Client: Let's begin with what the target is.

Consultant: It is an FHA domain-containing protein from Chromobacterium sphagni, and the sequence may cover only one domain of it. FHA domains are best known for recognising phosphothreonine.

Client: Here are the sequences. The binder is a 75-residue minibinder.

Target sequence: MKLAFFWQRLDSPGLEQAEVELGHQLALTASGSLLHADTGSSLRYRMQVDSHGRLGHAHIDISAPEGRQLTLQHTETGRWLVNGLPQADWDACQEFDLQNCGLTNALPIRRLRLAEGDSVELNMLFVRLPNLQAALCPQRYRAGCPTRTAAPATATNRRATAPKSR

Starting binder sequence: RRVILNFDDDTVSDDDRTDYRSRYLLVLPRAEVDEEDLEDVEVLEFLIIEAEIAIGRSSRRYRKLRRLLRRARRR

Folding the sequences together gives this model.
Amino acid sequence: MKLAFFWQRLDSPGLEQAEVELGHQLALTASGSLLHADTGSSLRYRMQVDSHGRLGHAHIDISAPEGRQLTLQHTETGRWLVNGLPQADWDACQEFDLQNCGLTNALPIRRLRLAEGDSVELNMLFVRLPNLQAALCPQRYRAGCPTRTAAPATATNRRATAPKSR
Amino acid sequence: RRVILNFDDDTVSDDDRTDYRSRYLLVLPRAEVDEEDLEDVEVLEFLIIEAEIAIGRSSRRYRKLRRLLRRARRR
């Protein structure tokens, strides 16, 4: 089953287009392009997600502001390879997030299947633009029906703490 | 054959949005799918996630997708 997505950023100038092919269970493959004005980034990506919803492989080719490539592999035994080299410090991490990518934003939600009202804090392997630097970064995921109490806290956090690493 | 789903339902209040991210990404998705794939459970589950992130569980788009998912799970 083949889907085409287009994401428009609401809080900064940015666009993403992707083609996504859904496989068995949680498996998917995707290829996309992302433009983000705040970091001056222009990139293409490809990724493969296994039937358990975990990243198996990603390749990111950034052409602006400077050319760089990043290849990530996440093996069946939970090991991470960065450009073919082991990175053992990350072996406990199950989640992948590319900065400003709408597609990777959905992957943990899809894998974890949080019930309404549940939240979880995850250590993400977060890849930053424009340098393609990867590090573990905590992210909070909350599912369910937002309330007045939850919404004010969320809105304040998003606007009051804009990332400096842009 | 191809249909376009816009996730910009204007009936969603700010209090109804789901916050799946702590700080970094507010997006407005648009999906293009084969109409026949709107009967597929995996497609519907993926579209429901994107609708929830963008416009919340109270949105008309989310509720319509949930109805389609219930039908697909029955047959």

Consultant: The site combines the target's first strand, Met1 to Arg9, with a helix around Gly102 to Arg110 and a stretch near Arg140 to Arg148. Greasy residues such as Leu3, Phe5 and Ile109 lie among charged ones such as Arg9, Asp97 and Arg142. Every structure here is a model, and every verdict on binding is a computed forecast that no experiment has checked.

Client: Take binder Leu47, in helix 2. What does L47H do?

Consultant: It is predicted to be strongly damaging, so the parent sequence stays. Leu47 rests against target Phe5. The model of the variant is too uncertain to show what His47 touches, but a likely reason is that histidine is more polar than leucine and suits a greasy neighbour less well.

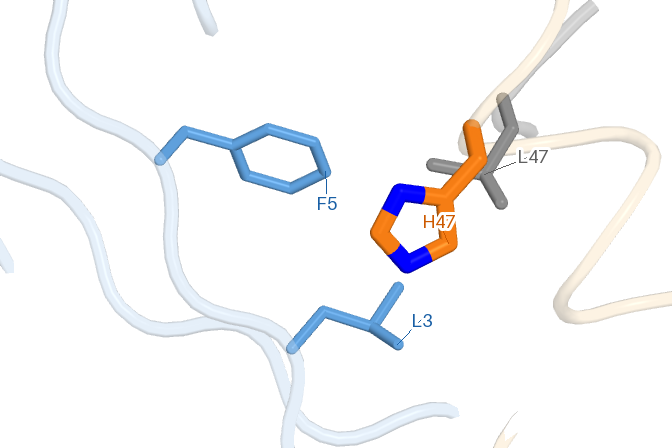
Close-up of L47H, with the old side chain gray, the new one orange, and target Leu3 and Phe5 blue. Here and below, any dashes link polar atoms that lie close in one sampled model; the description keeps to bonds found in a majority of the models.

Client: What about D19Y in a binder loop together with L28Q in strand 2?

Consultant: The pair ranks worse and is not kept. In the parent sequence, Asp19 and target Arg142 share a backbone-to-backbone hydrogen bond. Leu28 pairs the same way with Gln8, and its side chain sits on Leu10. The new contacts can't be read reliably. Glutamine's polarity may fit poorly beside Leu10, but the two substitutions are not separated.

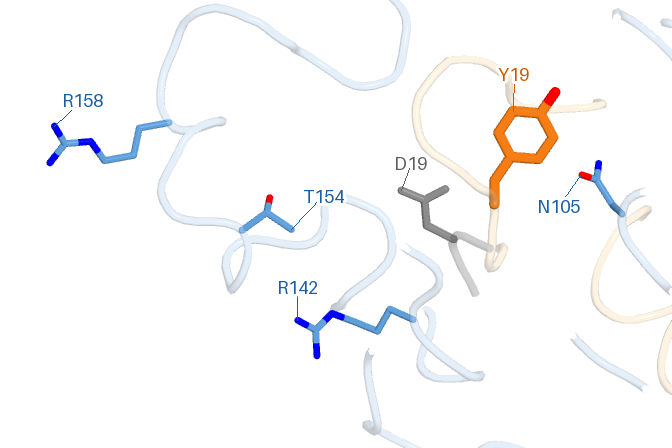
Close-up of D19Y, with target Asn105, Arg142, Thr154 and Arg158 drawn.

Client: Now V27T, in strand 2, with D37I, in helix 1.

Consultant: Predicted affinity is lower, and the parent sequence is unchanged. Val27 lies against target Trp7 and Arg9, while Asp37 touches Met1. The variant's pose is not dependable enough to compare. Threonine is more polar than valine, which may weaken the contact with Trp7, though D37I could equally be responsible.

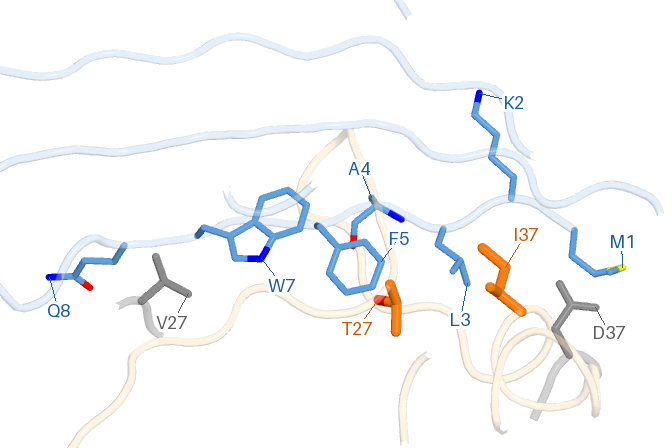
Close-up of V27T and D37I, the variant laid onto the earlier design's pose, with target residues including Met1, Phe5 and Trp7 drawn.

Client: And D15N, a single substitution in a binder loop?

Consultant: It is predicted to be damaging and is dropped. Asp15 only grazes target Pro146 and Thr147, and Asn15 has no lasting contact. The binder also shifts: Leu25 leaves Arg9 and Asn100, and Leu26 loses its backbone pairing with Leu10. Removing a negative charge near an arginine-rich part of the target may contribute, but the contacts don't show this directly.

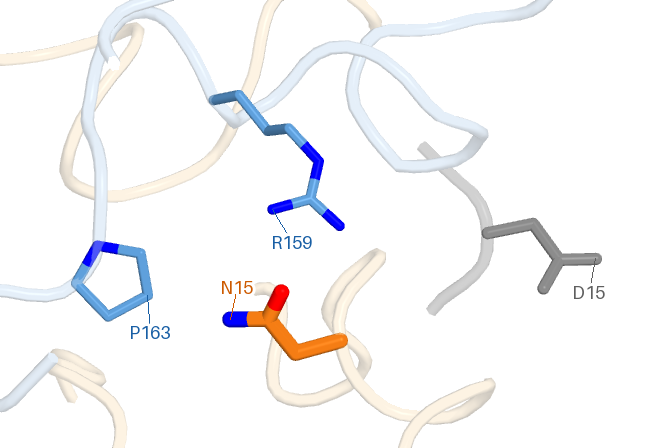
Close-up of D15N, the old binder laid onto the new pose, with target Arg159 and Pro163 drawn.

Client: Suppose R17G, in the same loop, is joined by L28M in strand 2.

Consultant: This design ranks far worse, so neither substitution is carried forward. Arg17 has only slight contact with target Pro146, whereas Leu28 pairs with Gln8 and covers Leu10. Methionine is also greasy, so lost hydrophobicity is not an obvious explanation. With no trustworthy pose for the variant, the cause stays open.

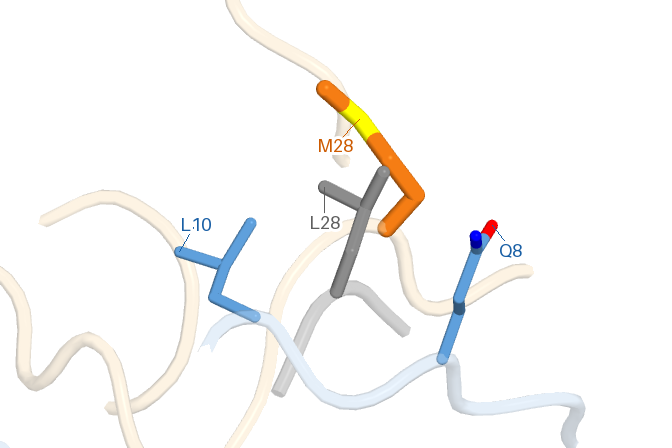
Close-up of L28M, with target Gln8 and Leu10 drawn.

Client: How do two tyrosines fare: R21Y in the loop and I49Y in helix 2?

Consultant: Together they are predicted to be damaging, and the parent sequence stands. Arg21 forms a salt bridge with target Asp97 and also contacts Asn105 and Tyr141. Ile49 sits against Ala106, Ile109 and Arg110. Tyrosine cannot replace arginine's positive charge, which may matter beside Asp97. The new pose is too unclear to say how much each substitution costs.

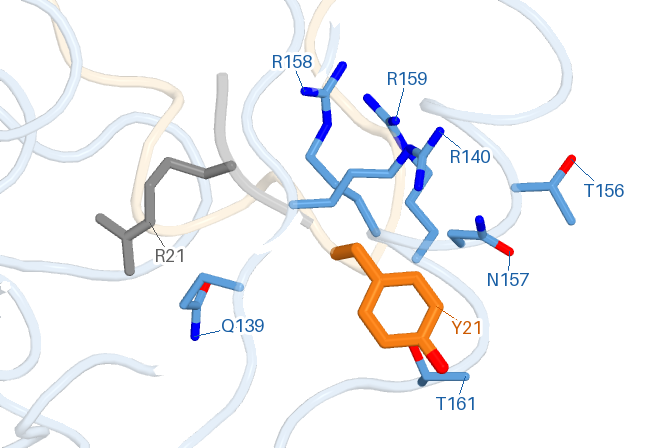
Close-up of R21Y, the variant laid onto the earlier design's pose, with target residues including Gln139, Arg140 and Arg158 drawn.

Client: What of two loop substitutions, S22D and L26R?

Consultant: The pair is predicted to be advantageous, and both enter the parent sequence. Ser22 brushes target Arg140; Asp22 lightly meets Gln139 and Arg140. Position 26 keeps its backbone pairing with Leu10, and Arg26 still lies against Asp11. Each new charge is opposite to that of a nearby target residue, a plausible reason for the gain. Binder Pro29 also reaches Trp7. Which substitution matters more is unknown.

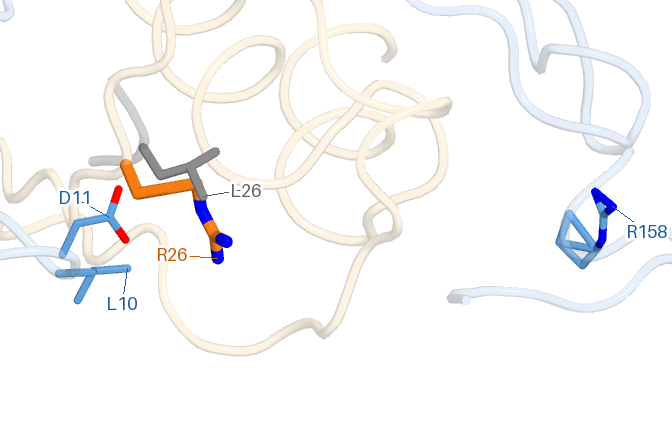
Close-up of L26R, with target Leu10, Asp11 and Arg158 drawn.

Client: From that parent sequence, consider D40R in a loop and I53D in helix 2.

Consultant: Predicted affinity is lower, and both are discarded. Arg40 keeps Asp40's contact with target Met1. Ile53, however, gives up Ala106 and Ile109, and Asp53 gains a hydrogen bond to Asn105 instead. Putting a charge where a greasy side chain met greasy residues is a likely cost, although the whole pose shifts and D40R is present too.

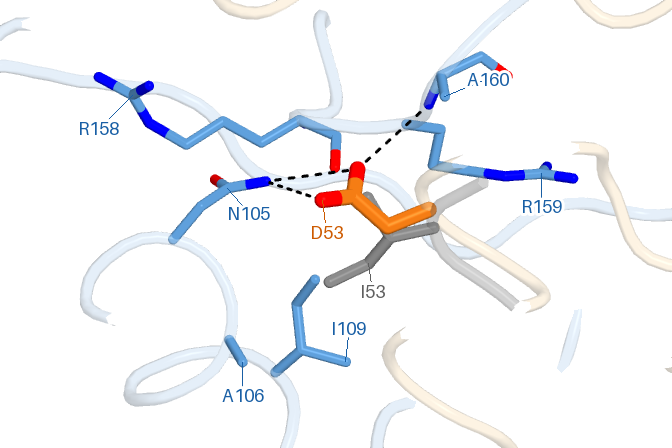
Close-up of I53D, with target residues including Asn105, Ala106 and Ile109 drawn.

Client: Then Y20F in the loop, plus F46H in helix 2?

Consultant: This one ranks far worse, and the parent sequence is retained. Tyr20 leans on target Asn105, Pro108, Met124 and Tyr141, but Phe20 only skims Asn105. Phe46 covers Phe5, Leu22, Leu28 and Arg110, while His46 reaches only Met1. Histidine's greater polarity may suit that greasy patch poorly. The binder takes up a different pose, so the blame cannot be divided.

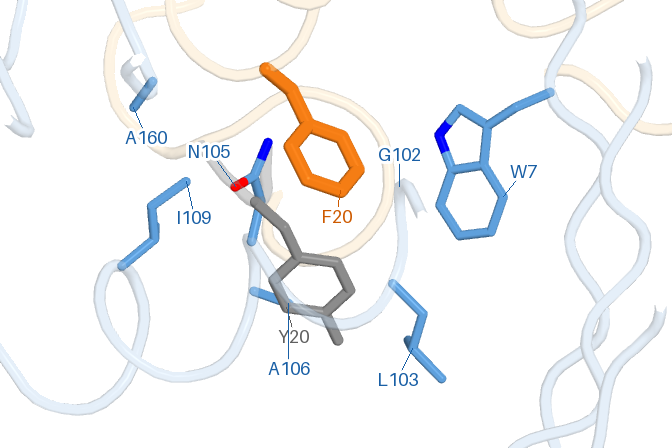
Close-up of Y20F, the old binder laid onto the new pose, with target residues including Trp7, Asn105 and Ile109 drawn.

Client: Glu52 is in helix 2 as well. What does E52L do?

Consultant: It ranks worse and goes no further. Glu52 has no steady partner on the target, and Leu52 adds only faint contact with Glu116, Ala143 and Gly144. As the pose shifts, Asp19 loses its backbone bond with Arg142, and Val43 leaves Leu22. A greasy side chain with so little to cover may be a poor trade, but the contacts give no firm explanation.

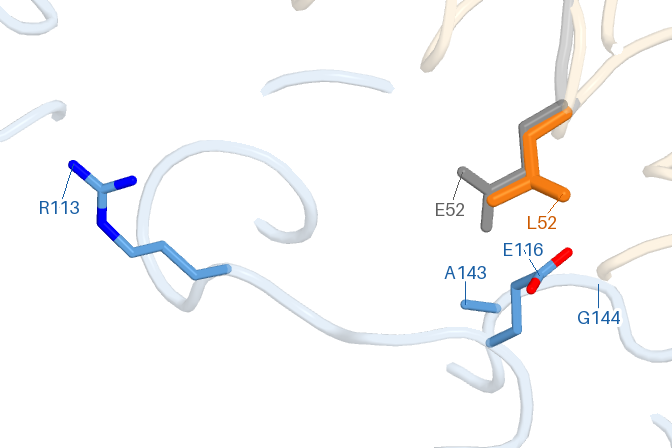
Close-up of E52L, with target Arg113, Glu116, Ala143 and Gly144 drawn.

Client: Back to position 47 in helix 2, this time with L47P.

Consultant: It is predicted to be severely damaging, so leucine remains. Leu47 still rests on target Phe5 in the parent sequence, and the variant has no pose worth interpreting. Proline disfavours the middle of a helix, which probably explains much of the penalty.

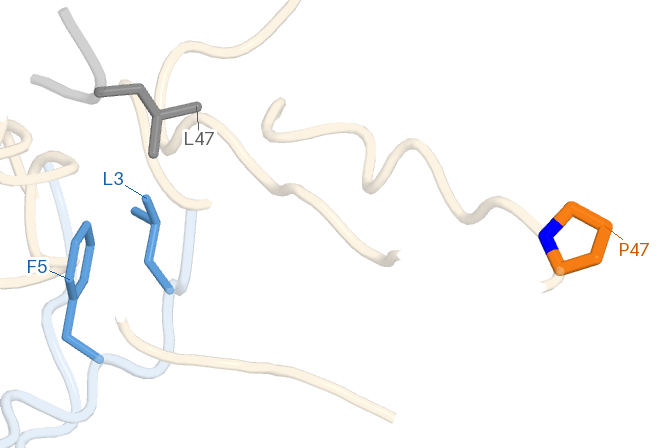
Close-up of L47P, the variant laid onto the earlier design's pose, with target Leu3 and Phe5 drawn.

Client: And D19N in the loop with E32I in strand 2?

Consultant: The pair is predicted to be tolerated, with essentially no change in rank, and the parent sequence is kept. Both positions hold on to their backbone-to-backbone bonds, residue 19 with target Arg142 and residue 32 with Ala4. Because those bonds don't rely on the side chains, a swap there may matter little.

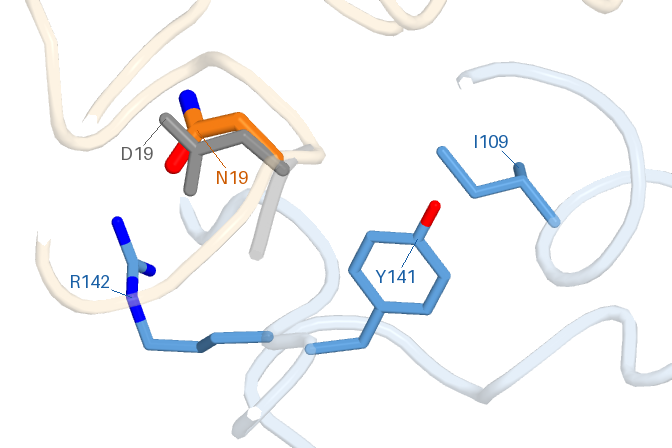
Close-up of D19N, with target Ile109, Tyr141 and Arg142 drawn.

Client: Next, R23D in the loop and P29L in strand 2.

Consultant: The design ranks better, and both substitutions join the parent sequence. Residue 23 is marginal either way: Arg23 brushes target Phe126 and Gln139, and Asp23 brushes Asn100. Pro29 touches Trp7, whereas Leu29 covers both Phe5 and Trp7. That extra greasy contact is a reasonable explanation, though the pair is not separated. It comes even as Glu50 loses its contacts with Trp7.

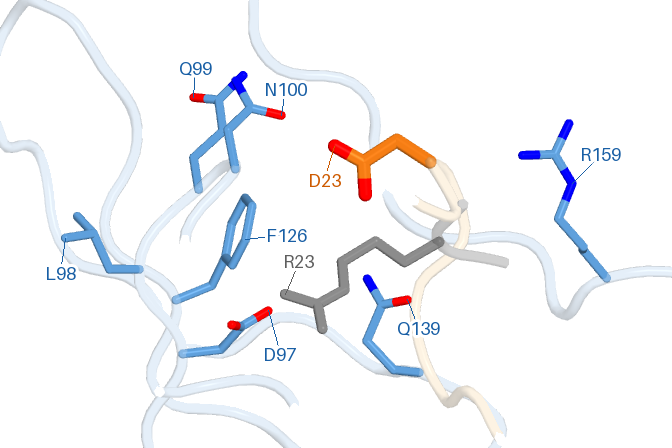
Close-up of R23D, with target residues including Asp97, Asn100 and Gln139 drawn.

Client: What if D23R restores the loop arginine while E50Q alters helix 2?

Consultant: Predicted affinity is about the same, so the parent sequence stays. Arg23 finds no steady partner, and Gln50 keeps Glu50's contact with target Phe5. Elsewhere, Phe46 gains Val20, while the backbones of Asp14 and Asp15 lose hydrogen bonds to Arg142. Neither charge appears important here, unless two effects cancel.

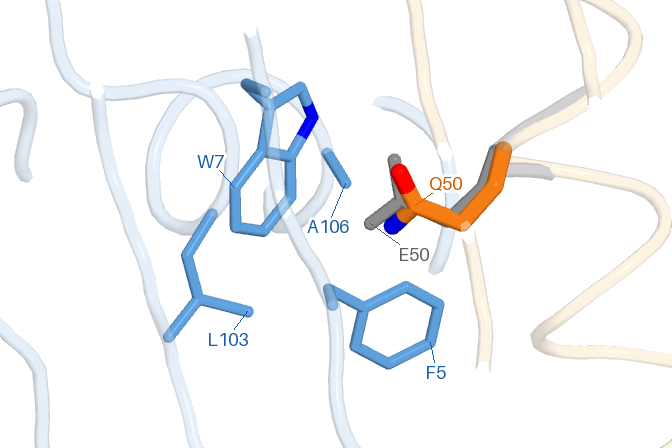
Close-up of E50Q, with target Phe5, Trp7, Leu103 and Ala106 drawn.

Client: Now D15S in the loop, with A31T in strand 2.

Consultant: This is predicted to be strongly damaging, and neither is kept. The backbone of Asp15 bonds to target Arg142, but Ser15 has no lasting contact. Thr31 stays against Phe5 and adds a hydrogen bond to the backbone of Ala4. The pose shifts, and Thr18 leaves Ile109 and Tyr141. Loss of Asp15's negative charge may again contribute, but A31T is not ruled out.

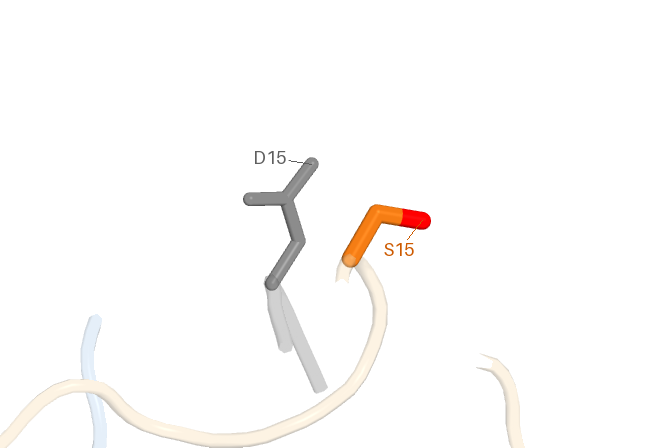
Close-up of D15S, the old binder laid onto the new pose, with no target residue close enough to be drawn.

Client: How about L25R, alone in the loop?

Consultant: It ranks worse, and leucine stays. Leu25 lightly touches target Arg9, Asp11 and Asn100. Arg25 instead forms a backbone pairing with Leu10 and lies against it, yet this gain doesn't rescue the design. The pose moves, and Asp14 and Asp15 lose their bonds to Arg142. A second positive charge close to Arg9 may be unwelcome.

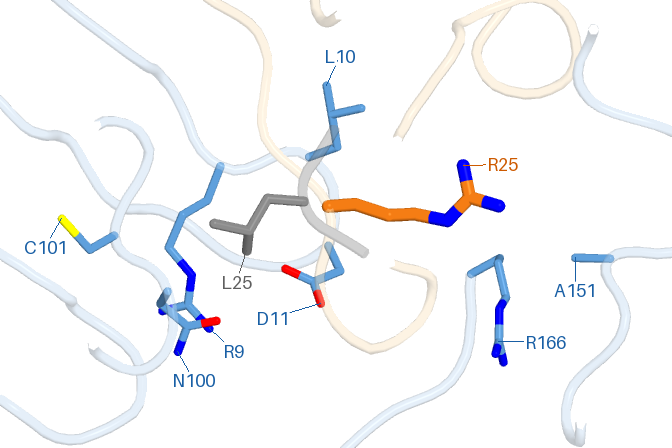
Close-up of L25R, with target residues including Arg9, Leu10 and Asp11 drawn.

Client: And R17F, again a single loop substitution?

Consultant: Predicted affinity is lower, so Arg17 is retained. Its backbone bonds to target Arg142; Phe17 has no steady contact at all. Asp14 and Asp15 lose their bonds to Arg142 too, although binder Glu45 gains a salt bridge with Arg113. A large greasy side chain left without a target partner is a plausible drawback.

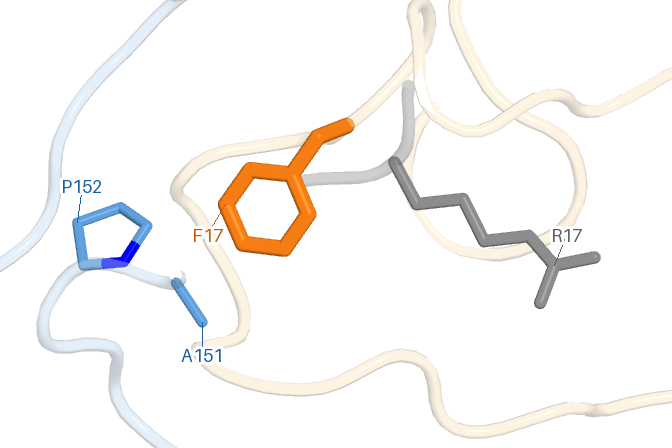
Close-up of R17F, the old binder laid onto the new pose, with target Ala151 and Pro152 drawn.

Client: Finally, E50H, by itself in helix 2?

Consultant: It is predicted to be advantageous and becomes part of the parent sequence. Glu50 touches only target Phe5, while His50 meets Phe5, Leu103 and Ala106. An aromatic ring probably suits this patch better than a carboxylate. The pose shifts: Arg21 gains Tyr141, but Asp14 and Asp15 lose their bonds to Arg142. Those bonds also disappear in designs that rank worse, so their loss alone doesn't settle the outcome.

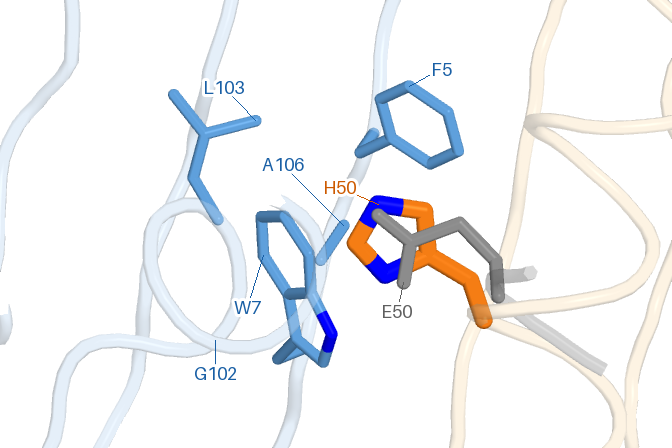
Close-up of E50H, with target Phe5, Trp7, Gly102, Leu103 and Ala106 drawn.

Client: Which sequence is the overall best?

Consultant: It is this last one, carrying S22D, R23D, L26R, P29L and E50H. It ranks far better than the starting design, though whether it really binds is unknown.

Final binder sequence: RRVILNFDDDTVSDDDRTDYRDDYLRVLLRAEVDEEDLEDVEVLEFLIIHAEIAIGRSSRRYRKLRRLLRRARRR

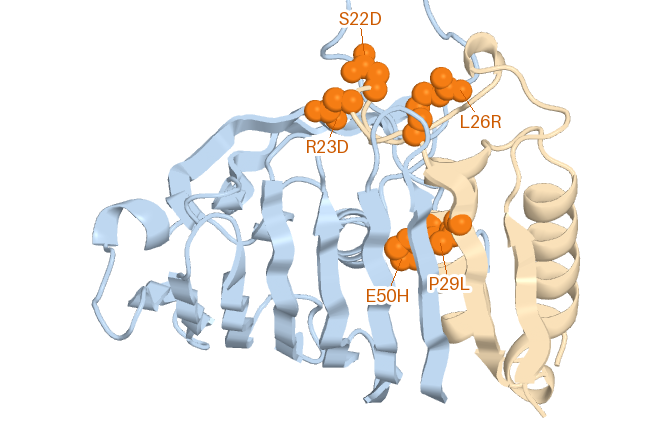
The whole final complex, target pale blue and binder pale orange, with the side chains that differ from the start shown as orange spheres.

Client: So what does this target want from a binder?

Consultant: The predictions favour a strand, a greasy helix face and well-placed charges. Strand 2 pairs its backbone with the target's first strand, through Leu28, Arg30 and Glu32. Leu29 covers Phe5 and Trp7, and looks better than proline, though it arrived with R23D.

In helix 2, position 47 needs leucine: histidine and proline each fail there alone. Phe46, Ile49 and Ile53 also appear to favour their greasy side chains, but their replacements were only tried in pairs. Position 50 prefers histidine to glutamate, the clearest single gain.

Among the charges, Arg21 faces Asp97, and Asp22 now forms a salt bridge with Arg158. Arg26 sits near Leu10 and Asp11, but arginine next door at position 25 is predicted to hurt, so leucine is favoured there. Asp15 and Arg17 are also best left alone.

Positions 19 and 32 seem forgiving when changed to asparagine and isoleucine, and position 23 may accept either charge. What to avoid is polarity or proline at 47, a charge at 53, and greasy side chains with little to cover, as at 17 and 52.